# Fitting a two-helix binder to a YbaB/EbfC protein

How do you cover a surface on which leucines and phenylalanines lie interleaved with glutamines and charged side chains? Nonpolar groups gain from burial, while polar groups pay for losing water unless they find a partner. That was the problem posed by this helical site on a YbaB/EbfC family nucleoid-associated protein from Streptomyces shenzhenensis.

The target sequence: MPSDTTPDIQQLFQQTRAMQEGFNRLQQELGNRTFEASAGGLVTVVTDTSGSLLDVTFASEAADTSLDRLAELIVSAAADAGAAARHAAEERLTPLIKLFNPNNQS

The starting binder, 76 residues long: MSEEERRRAERERNRRFMEWVLESVREAVDNILEQFLELVPDSGDDNAGELYEELKREREKTYDSIASFLRFNFNN

This is the structural model for those sequences.
């Protein structure tokens, strides 16, 4: 009985585990990141990779700015930080997904 | 462009990306399972059924992890 096939089956398990391990490393890398965006020169927002707010800070000129305007700027900065987070995740996922399916070069 | 139009475009971009990722992962995992089935007749391994189920579980675990990540980070 040739034993070549057992190493080939072992390689399939290795490939499957490599996919999960690569994704786990990606999640850990992204989970350590924060994303920052500013709006109107007055508001800076920091989020995690999910877009959850971690911090909001204001320039000193914000004291002279209406609460309605500051609210608009917070929403805008939060949206921008969330988009940056998703783009970073996409940038990391795309090459990993292409490695999972090497014949898909798009 | 209005803020509403920007958010709508971002949601559609996220949806297309999620679909591409999930389809690509499913294709890759299905391909691995098919390769396993092609190897089993030659292996002579009495526990091939157990190995197949283990490989299938690993595949589903990977898919579920990626789907959860996408839903949590890309779902609007």
């Amino acid at each position: 009985m040739p034993s070549d096939t057992t190493p080939d089956i072992q390689q399939l398990f290795q490939q499957t585990r490599a996919m999960q391990e690569g994704f786990n490393r990606l999640q850990q890398e992204l989970g350590n990141r924060t994303f920052e965006a500013s709006a109107g020169g007055l508001v800076t927002v920091v989020t995690d990779t999910s877009g959850s707010l971690l911090d909001v800070t204001f320039a000193s000129e914000a004291a002279d700015t209406s609460l309605d305007r500051l609210a608009e700027l917070i929403v805008s900065a939060a949206a921008d930080a969330g988009a940056a987070a998703r783009h970073a995740a996409e940038e990391r996922l795309t090459p990993l997904i292409k490695l999972f399916n090497p014949n898909n070069q798009s | 462009m209005s803020e509403e139009e920007r958010r709508r475009a971002e949601r559609e971009r996220n949806r297309r990306f999620m679909e591409w990722v999930l389809e690509s992962v499913r294709e890759a995992v299905d391909n691995i399972l098919e390769q396993f089935l092609e190897l089993v007749p030659d292996s002579g391994d009495d526990n091939a059924g157990e190995l197949y189920e283990e490989l299938k579980r690993e595949r589903e675990k990977t898919y579920d992890s990626i789907a959860s990540f996408l839903r949590f980070n890309f779902n609007n």

All structures here were computed, and every effect on binding was inferred from them without measurement. A script chose the replacements, always in the binder, and each mutant was compared with the parent, the best design up to that point. Replacements came in groups, so no outcome could be pinned on just one.

## Along the two binder helices

Carrying R13W+Q35Y+E54N+S65I, the binder was predicted to bind far worse than the parent. Its Arg13 had made a salt bridge to target Glu90 and a hydrogen bond to target His87; tryptophan only lay against them and Arg86. Binder Ile65 faced the target's polar Gln20 and Asn24, where serine had touched Phe23, while Tyr35 and Asn54 kept the old contacts. Unsatisfied polar groups may have been the cost.

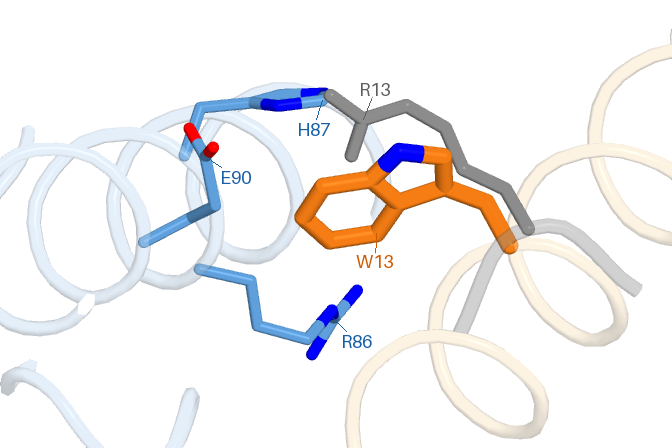
R13W beside target Arg86, His87 and Glu90, with the old side chain gray, the new one orange and target residues blue. Dashes in these pictures mark polar contacts in a single prediction; only those that persist from model to model count as bonds in the text.

The predicted interface for E54L+L55I was far poorer than the parent's. Binder Glu54 and Leu55 had rested on target Phe13, the leucine also on Leu12. Isoleucine branches closer to the backbone and might have fitted badly, but the mutant could not be placed reliably enough to tell.

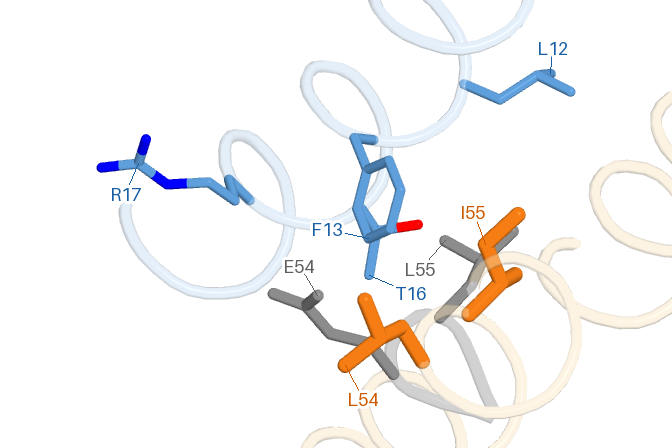
L55I and E54L with target Leu12, Phe13, Thr16 and Arg17.

With E3A+T62V, the binder was expected to engage the target more readily, and this mutant became the parent. Binder Glu3 had merely grazed target Ser76, and alanine made no lasting contact. In the binder's second helix, Val62 gave up threonine's hydrogen bond to target Gln20 but packed against both Met19 and Gln20. A methyl in place of a hydroxyl plausibly suited the neighboring methionine.

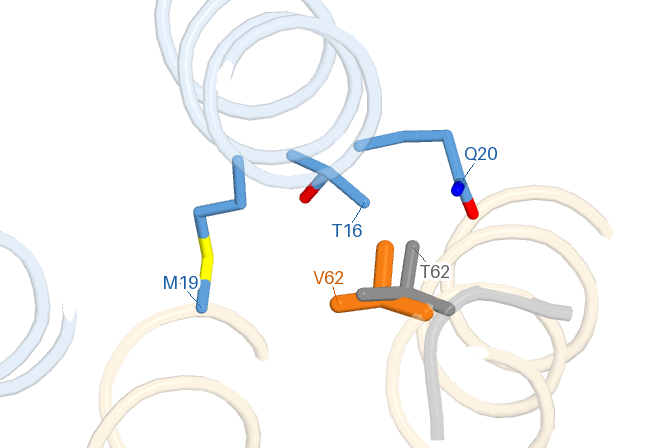
T62V with target Thr16, Met19 and Gln20.

## Around target Arg86, Leu93 and Ile97

Carrying W20Y+F74W, the binder fell far below the parent in predicted binding. Binder Trp20 had spread over target Thr94, Ile97, Lys98 and Ser106, whereas the smaller tyrosine reached only Ile97. Binder Trp74 found the same partners as phenylalanine, target Arg86 and Ala89. Reduced coverage by the first helix was one possible cause.

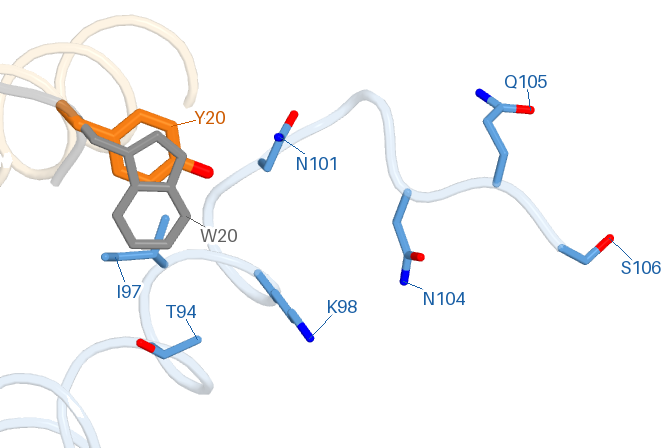
W20Y with target residues including Thr94, Ile97, Lys98 and Ser106.

For V29L+I32L+I66W+N73H, the computed interface was worse than the parent's. Binder Trp66 extended from target Phe23 to Leu26, Gln27 and Leu93, and Leu29 newly reached Phe23. Binder Leu32 left target Leu12 for Thr16, Met19 and Phe100, while His73 preserved the hydrogen bond to the backbone of target Ser50. But the whole binder shifted, and its Arg13 lost target His87 and Glu90. The added bulk may have forced a less favorable seating.

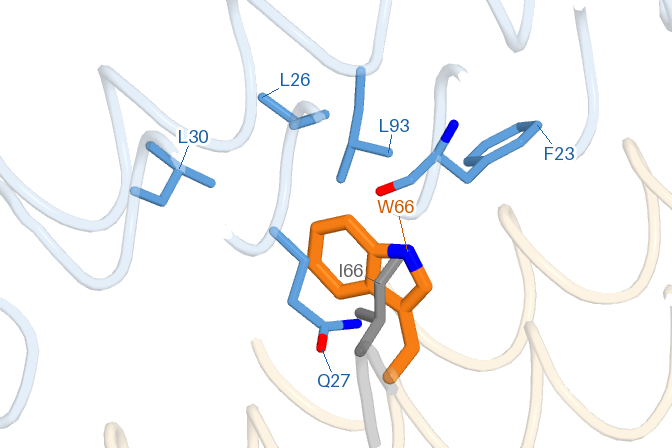
I66W with target Phe23, Leu26, Gln27 and Leu93, the old binder overlaid on the new pose.

With V21D+R59M, predicted binding dropped sharply. Binder Val21 had nestled against target Leu93 and Ile97, which aspartate scarcely reached. A carboxylate is expensive to dehydrate and gets nothing back from hydrocarbon, so this was the likelier culprit. Binder Met59, meanwhile, settled onto target Thr16, which arginine had only brushed.

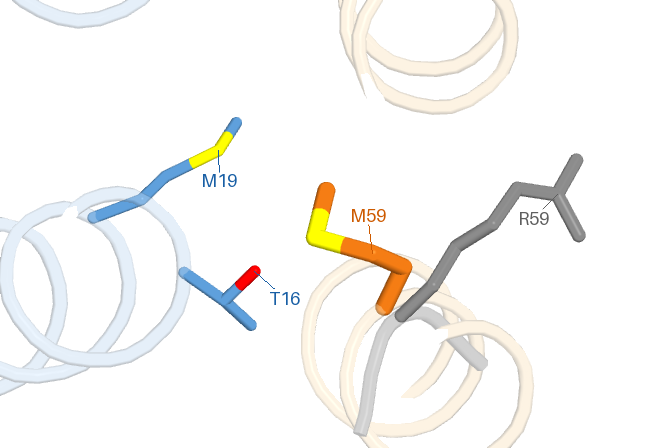
R59M with target Thr16 and Met19.

Carrying E27H+F74R, the binder was modelled as binding far worse than the parent. Binder Glu27 had hydrogen-bonded to target Asn101, which histidine hardly met. Binder Phe74 had lain on target Arg86 and Ala89, but arginine held no stable contact there, perhaps because the two positive charges repelled each other.

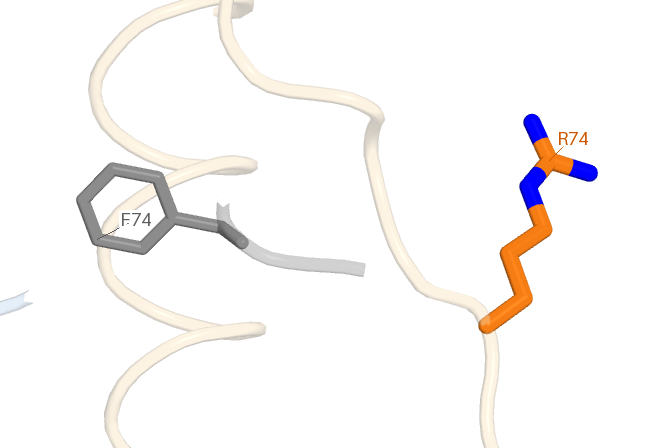
F74R, with the old binder overlaid on the new pose and no target residue near enough to draw.

The interface predicted for F17Q+E27R was also much worse. Binder Phe17 had covered target Glu90 and Leu93, and Glu27 had bonded to target Asn101. Glutamine offers less nonpolar surface than a ring, and arginine reverses glutamate's charge. Either could have mattered, but no trustworthy complex emerged.

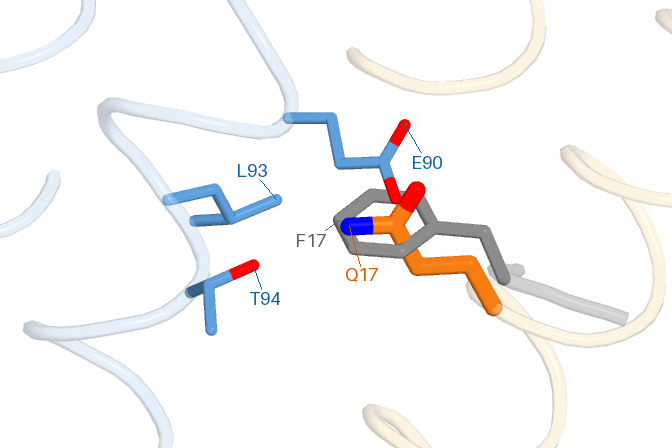
F17Q with target Glu90, Leu93 and Thr94, the mutant overlaid on the earlier design's pose.

## The patch at target Leu26 and the binder's amino terminus

With N14K+F17M+L39A+F69Y, the binder was expected to bind far less readily. In the parent, Asn14 had skirted target Arg86, Phe17 had covered target Leu93, and Leu39 had lain along target Asp8, Ile9 and Leu12. Binder Phe69 had sat among target Phe23, Leu26, Gln27, Leu30 and Ala89. The mutant's placement was uncertain, so lysine facing arginine, lost nonpolar surface and a hydroxyl among leucines all remained suspects.

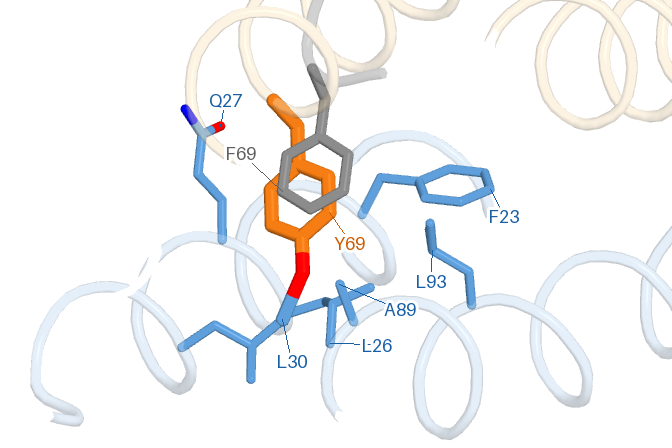
F69Y with target Phe23, Leu26, Gln27, Leu30, Ala89 and Leu93.

Carrying R6K+F69W, the binder was predicted to bind better, and both replacements passed into the new parent. Binder Arg6 had lacked a steady partner, but lysine lay on target Ala79, hydrogen-bonded to Ser76 and formed a salt bridge with Asp80. Binder Trp69 kept phenylalanine's partners with a broader ring, and Ala3 now met target Glu72 and Val75. These gains apparently outweighed a change at binder Arg13, which left target His87 and Glu90 for the like-charged Arg86.

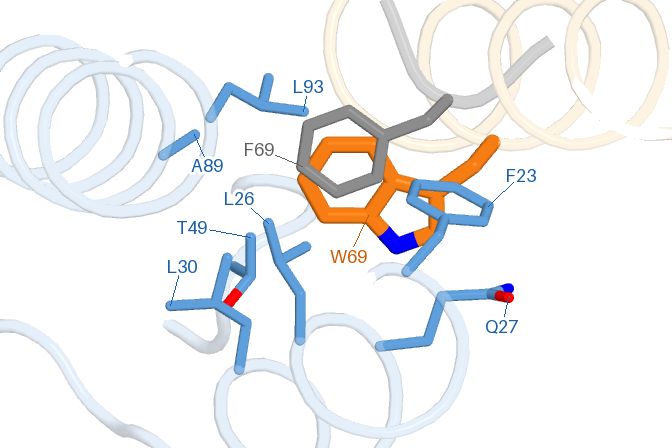
F69W with target residues including Phe23, Leu26, Gln27 and Leu30.

For K6R+R13N+E27I+F74V, the computed interface was far worse than the parent's. The mutant surrendered the lysine paired with target Asp80 and the ring lying on target Ala85, Arg86 and Ala89. It also replaced binder Arg13, beside target Arg86, and Glu27, by then hardly touching target Asn101. With no dependable pose, the cause stayed open.

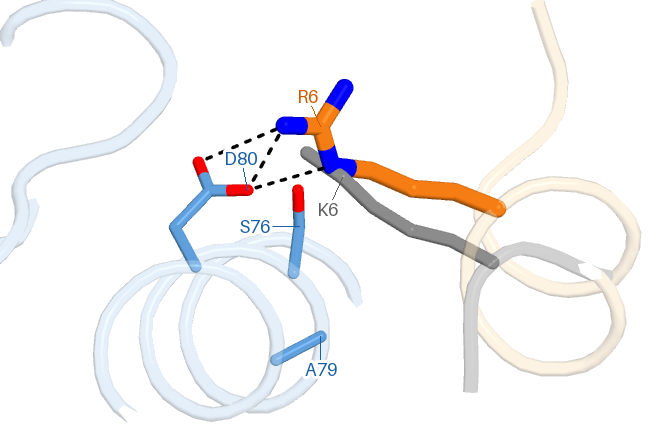
K6R with target Ser76, Ala79 and Asp80.

## From target Leu12 across to Phe100

With A28I+I32F+R59L+I66V, the binder was expected to bind more readily, and all four replacements were carried forward. Binder Ala28 had touched target Phe100 and Asn101; isoleucine added Met19 and Ile97, spanning two target helices. Binder Phe32 extended from target Leu12 to Gln15 and Thr16. Binder Leu59 packed against target Thr16, and the smaller Val66 retained target Phe23. Fuller nonpolar packing was a reasonable explanation, although binder Phe36, Ser65 and Trp69 each lost some contact.

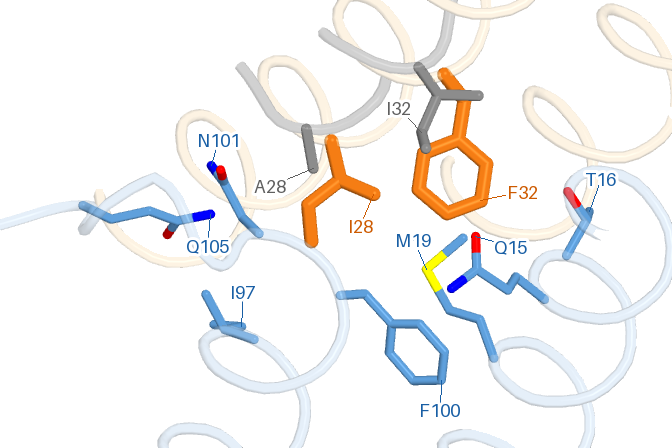
A28I and I32F with target residues including Gln15, Thr16, Met19, Ile97 and Phe100.

Carrying L39H+E54W+L59N+W69T, the binder was predicted to bind far worse than the parent. Binder His39 hydrogen-bonded to target Asp8 but lost leucine's hold on Ile9 and Leu12. Binder Asn59 traded packing on target Thr16 for a hydrogen bond, and Thr69 kept only target Gln27, abandoning Leu26 and Leu30. Binder Trp54 simply stayed on target Phe13. The new hydrogen bonds seemed poor payment for uncovered hydrocarbon.

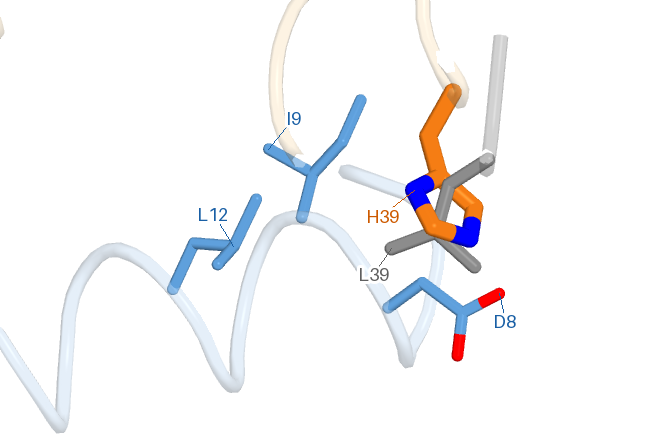
L39H with target Asp8, Ile9 and Leu12.

The modelled interface for K6G+S24R+E27L+F32E was worse than the parent's. Glycine removed the binder's links to target Ser76, Ala79 and Asp80, and binder Ala3 slipped off target Glu72 and Val75. Binder Glu32 hydrogen-bonded to target Gln15, but left Leu12 and brought a charge against Met19. Either replacement could have hurt. Binder Arg24 stayed on target Ile97, and Leu27 found no regular partner.

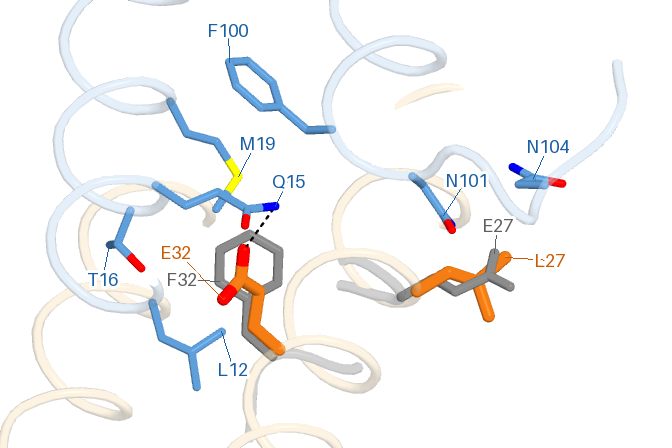
F32E and E27L with target residues including Leu12, Gln15, Met19 and Asn101.

## Near target Gln20, Asn101 and Val75

With E58A+S65D, the binder was expected to bind about as before, so the parent stayed. Binder position 58 barely reached the target with either side chain. Binder Asp65 exchanged serine's hydrogen bond to target Gln27 for one to Gln20 and touched Phe23, apparently an even trade.

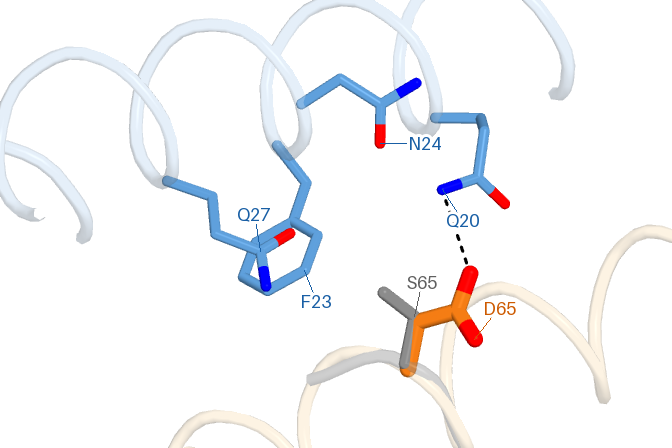
S65D with target Gln20, Phe23, Asn24 and Gln27.

Carrying A3L+F32M+E54D+S65G, the binder roughly matched the parent in predicted binding and was not adopted. Binder Met32 covered target Leu12, Gln15 and Thr16 as phenylalanine had, suggesting that aromaticity was dispensable there. Binder Leu3 and Asp54 also kept their predecessors' partners, while Gly65 gave up the hydrogen bond to target Gln27.

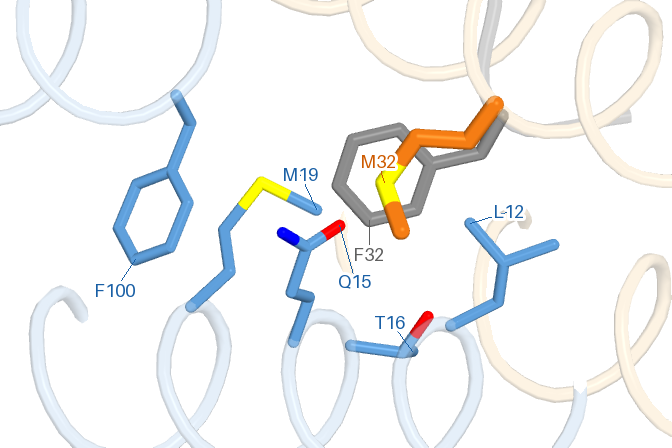
F32M with target Leu12, Gln15, Thr16, Met19 and Phe100.

The computed interface for E10N+S24E+D46E+S65N was about equal to the parent's, and the parent was retained. Binder Asn10 swapped a salt bridge with target Arg86 for hydrogen bonds to that residue and the Ala79 backbone. Binder Glu24 added hydrogen bonds to target Asn101 and Asn104, Asn65 still bonded to target Gln27, and loop position 46 remained unengaged. Competition from water may have offset the added bonds.

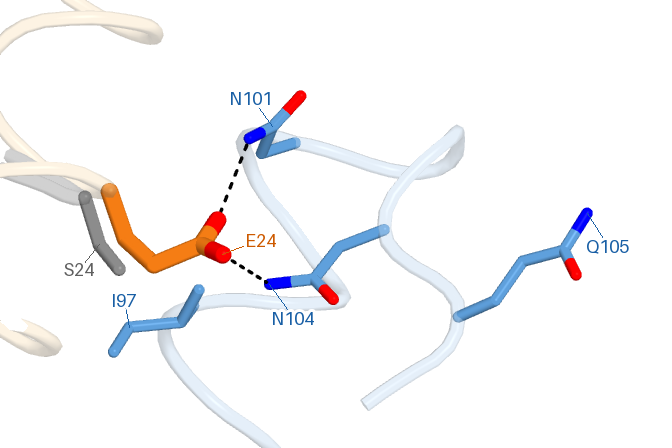
S24E with target Ile97, Asn101, Asn104 and Gln105.

With A3V+R13A+N31L+E54Q, predicted binding was essentially unchanged, and the parent again stood. Binder Ala13 removed a positive charge beside target Arg86, but most of the packing too, while Leu31 lost asparagine's hydrogen bond to target Asn101. Binder Val3 kept target Glu72 and Val75, and Gln54 kept target Phe13. Small gains and losses may have cancelled.

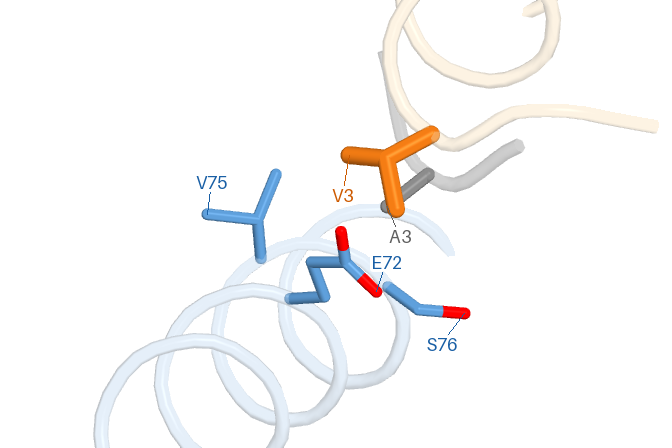
A3V with target Glu72, Val75 and Ser76.

## What this target wants

The best design carried E3A+R6K+A28I+I32F+R59L+T62V+I66V+F69W. It had a confidently modelled interface and was predicted to bind far better than the starting binder.

Its sequence: MSAEEKRRAERERNRRFMEWVLESVREIVDNFLEQFLELVPDSGDDNAGELYEELKRELEKVYDSVASWLRFNFNN

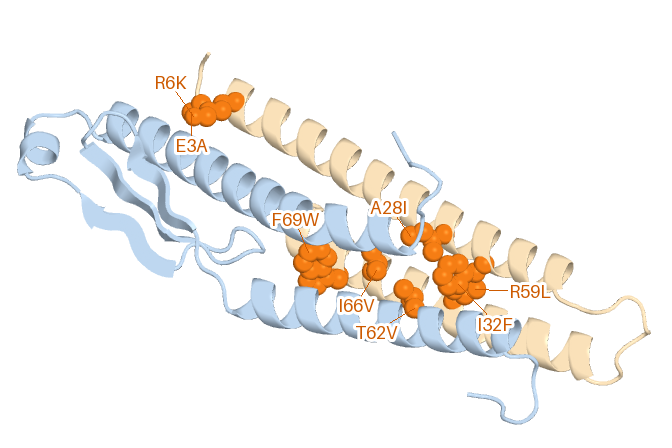
The final complex, with the target pale blue, the binder pale orange and side chains that differ from the start as orange spheres.

The predictions favored a long nonpolar face. On the first helix, that meant binder Phe17, Trp20 and Val21 over target Leu93 and Ile97, with Ile28 spanning target Met19 and Phe100. It continued with phenylalanine or methionine at binder position 32, and Leu39 on target Ile9 and Leu12. On the second helix, they favored aliphatic side chains at binder positions 55, 59, 62 and 66, along the target from Leu12 to Phe23. Beyond these came tryptophan at 69, on target Leu26 and Leu30, and phenylalanine at 74, on target Arg86 and Ala89.

Among polar contacts, the predictions favored designs with binder Lys6 reaching target Ser76 and Asp80. Binder position 3 tolerated several aliphatic residues, 54 tolerated aspartate or glutamine, and 65 accepted glycine or small polar ones.

They disfavored mutants that put charge at binder positions 21, 32 or 74, shrank the rings at 17, 20 or 69, or included tryptophan at 66. Each of these changes came with others, so the broader pattern was the safer guide: the predictions favored covering this target's hydrocarbon, and did not reward trading that cover for hydrogen bonds.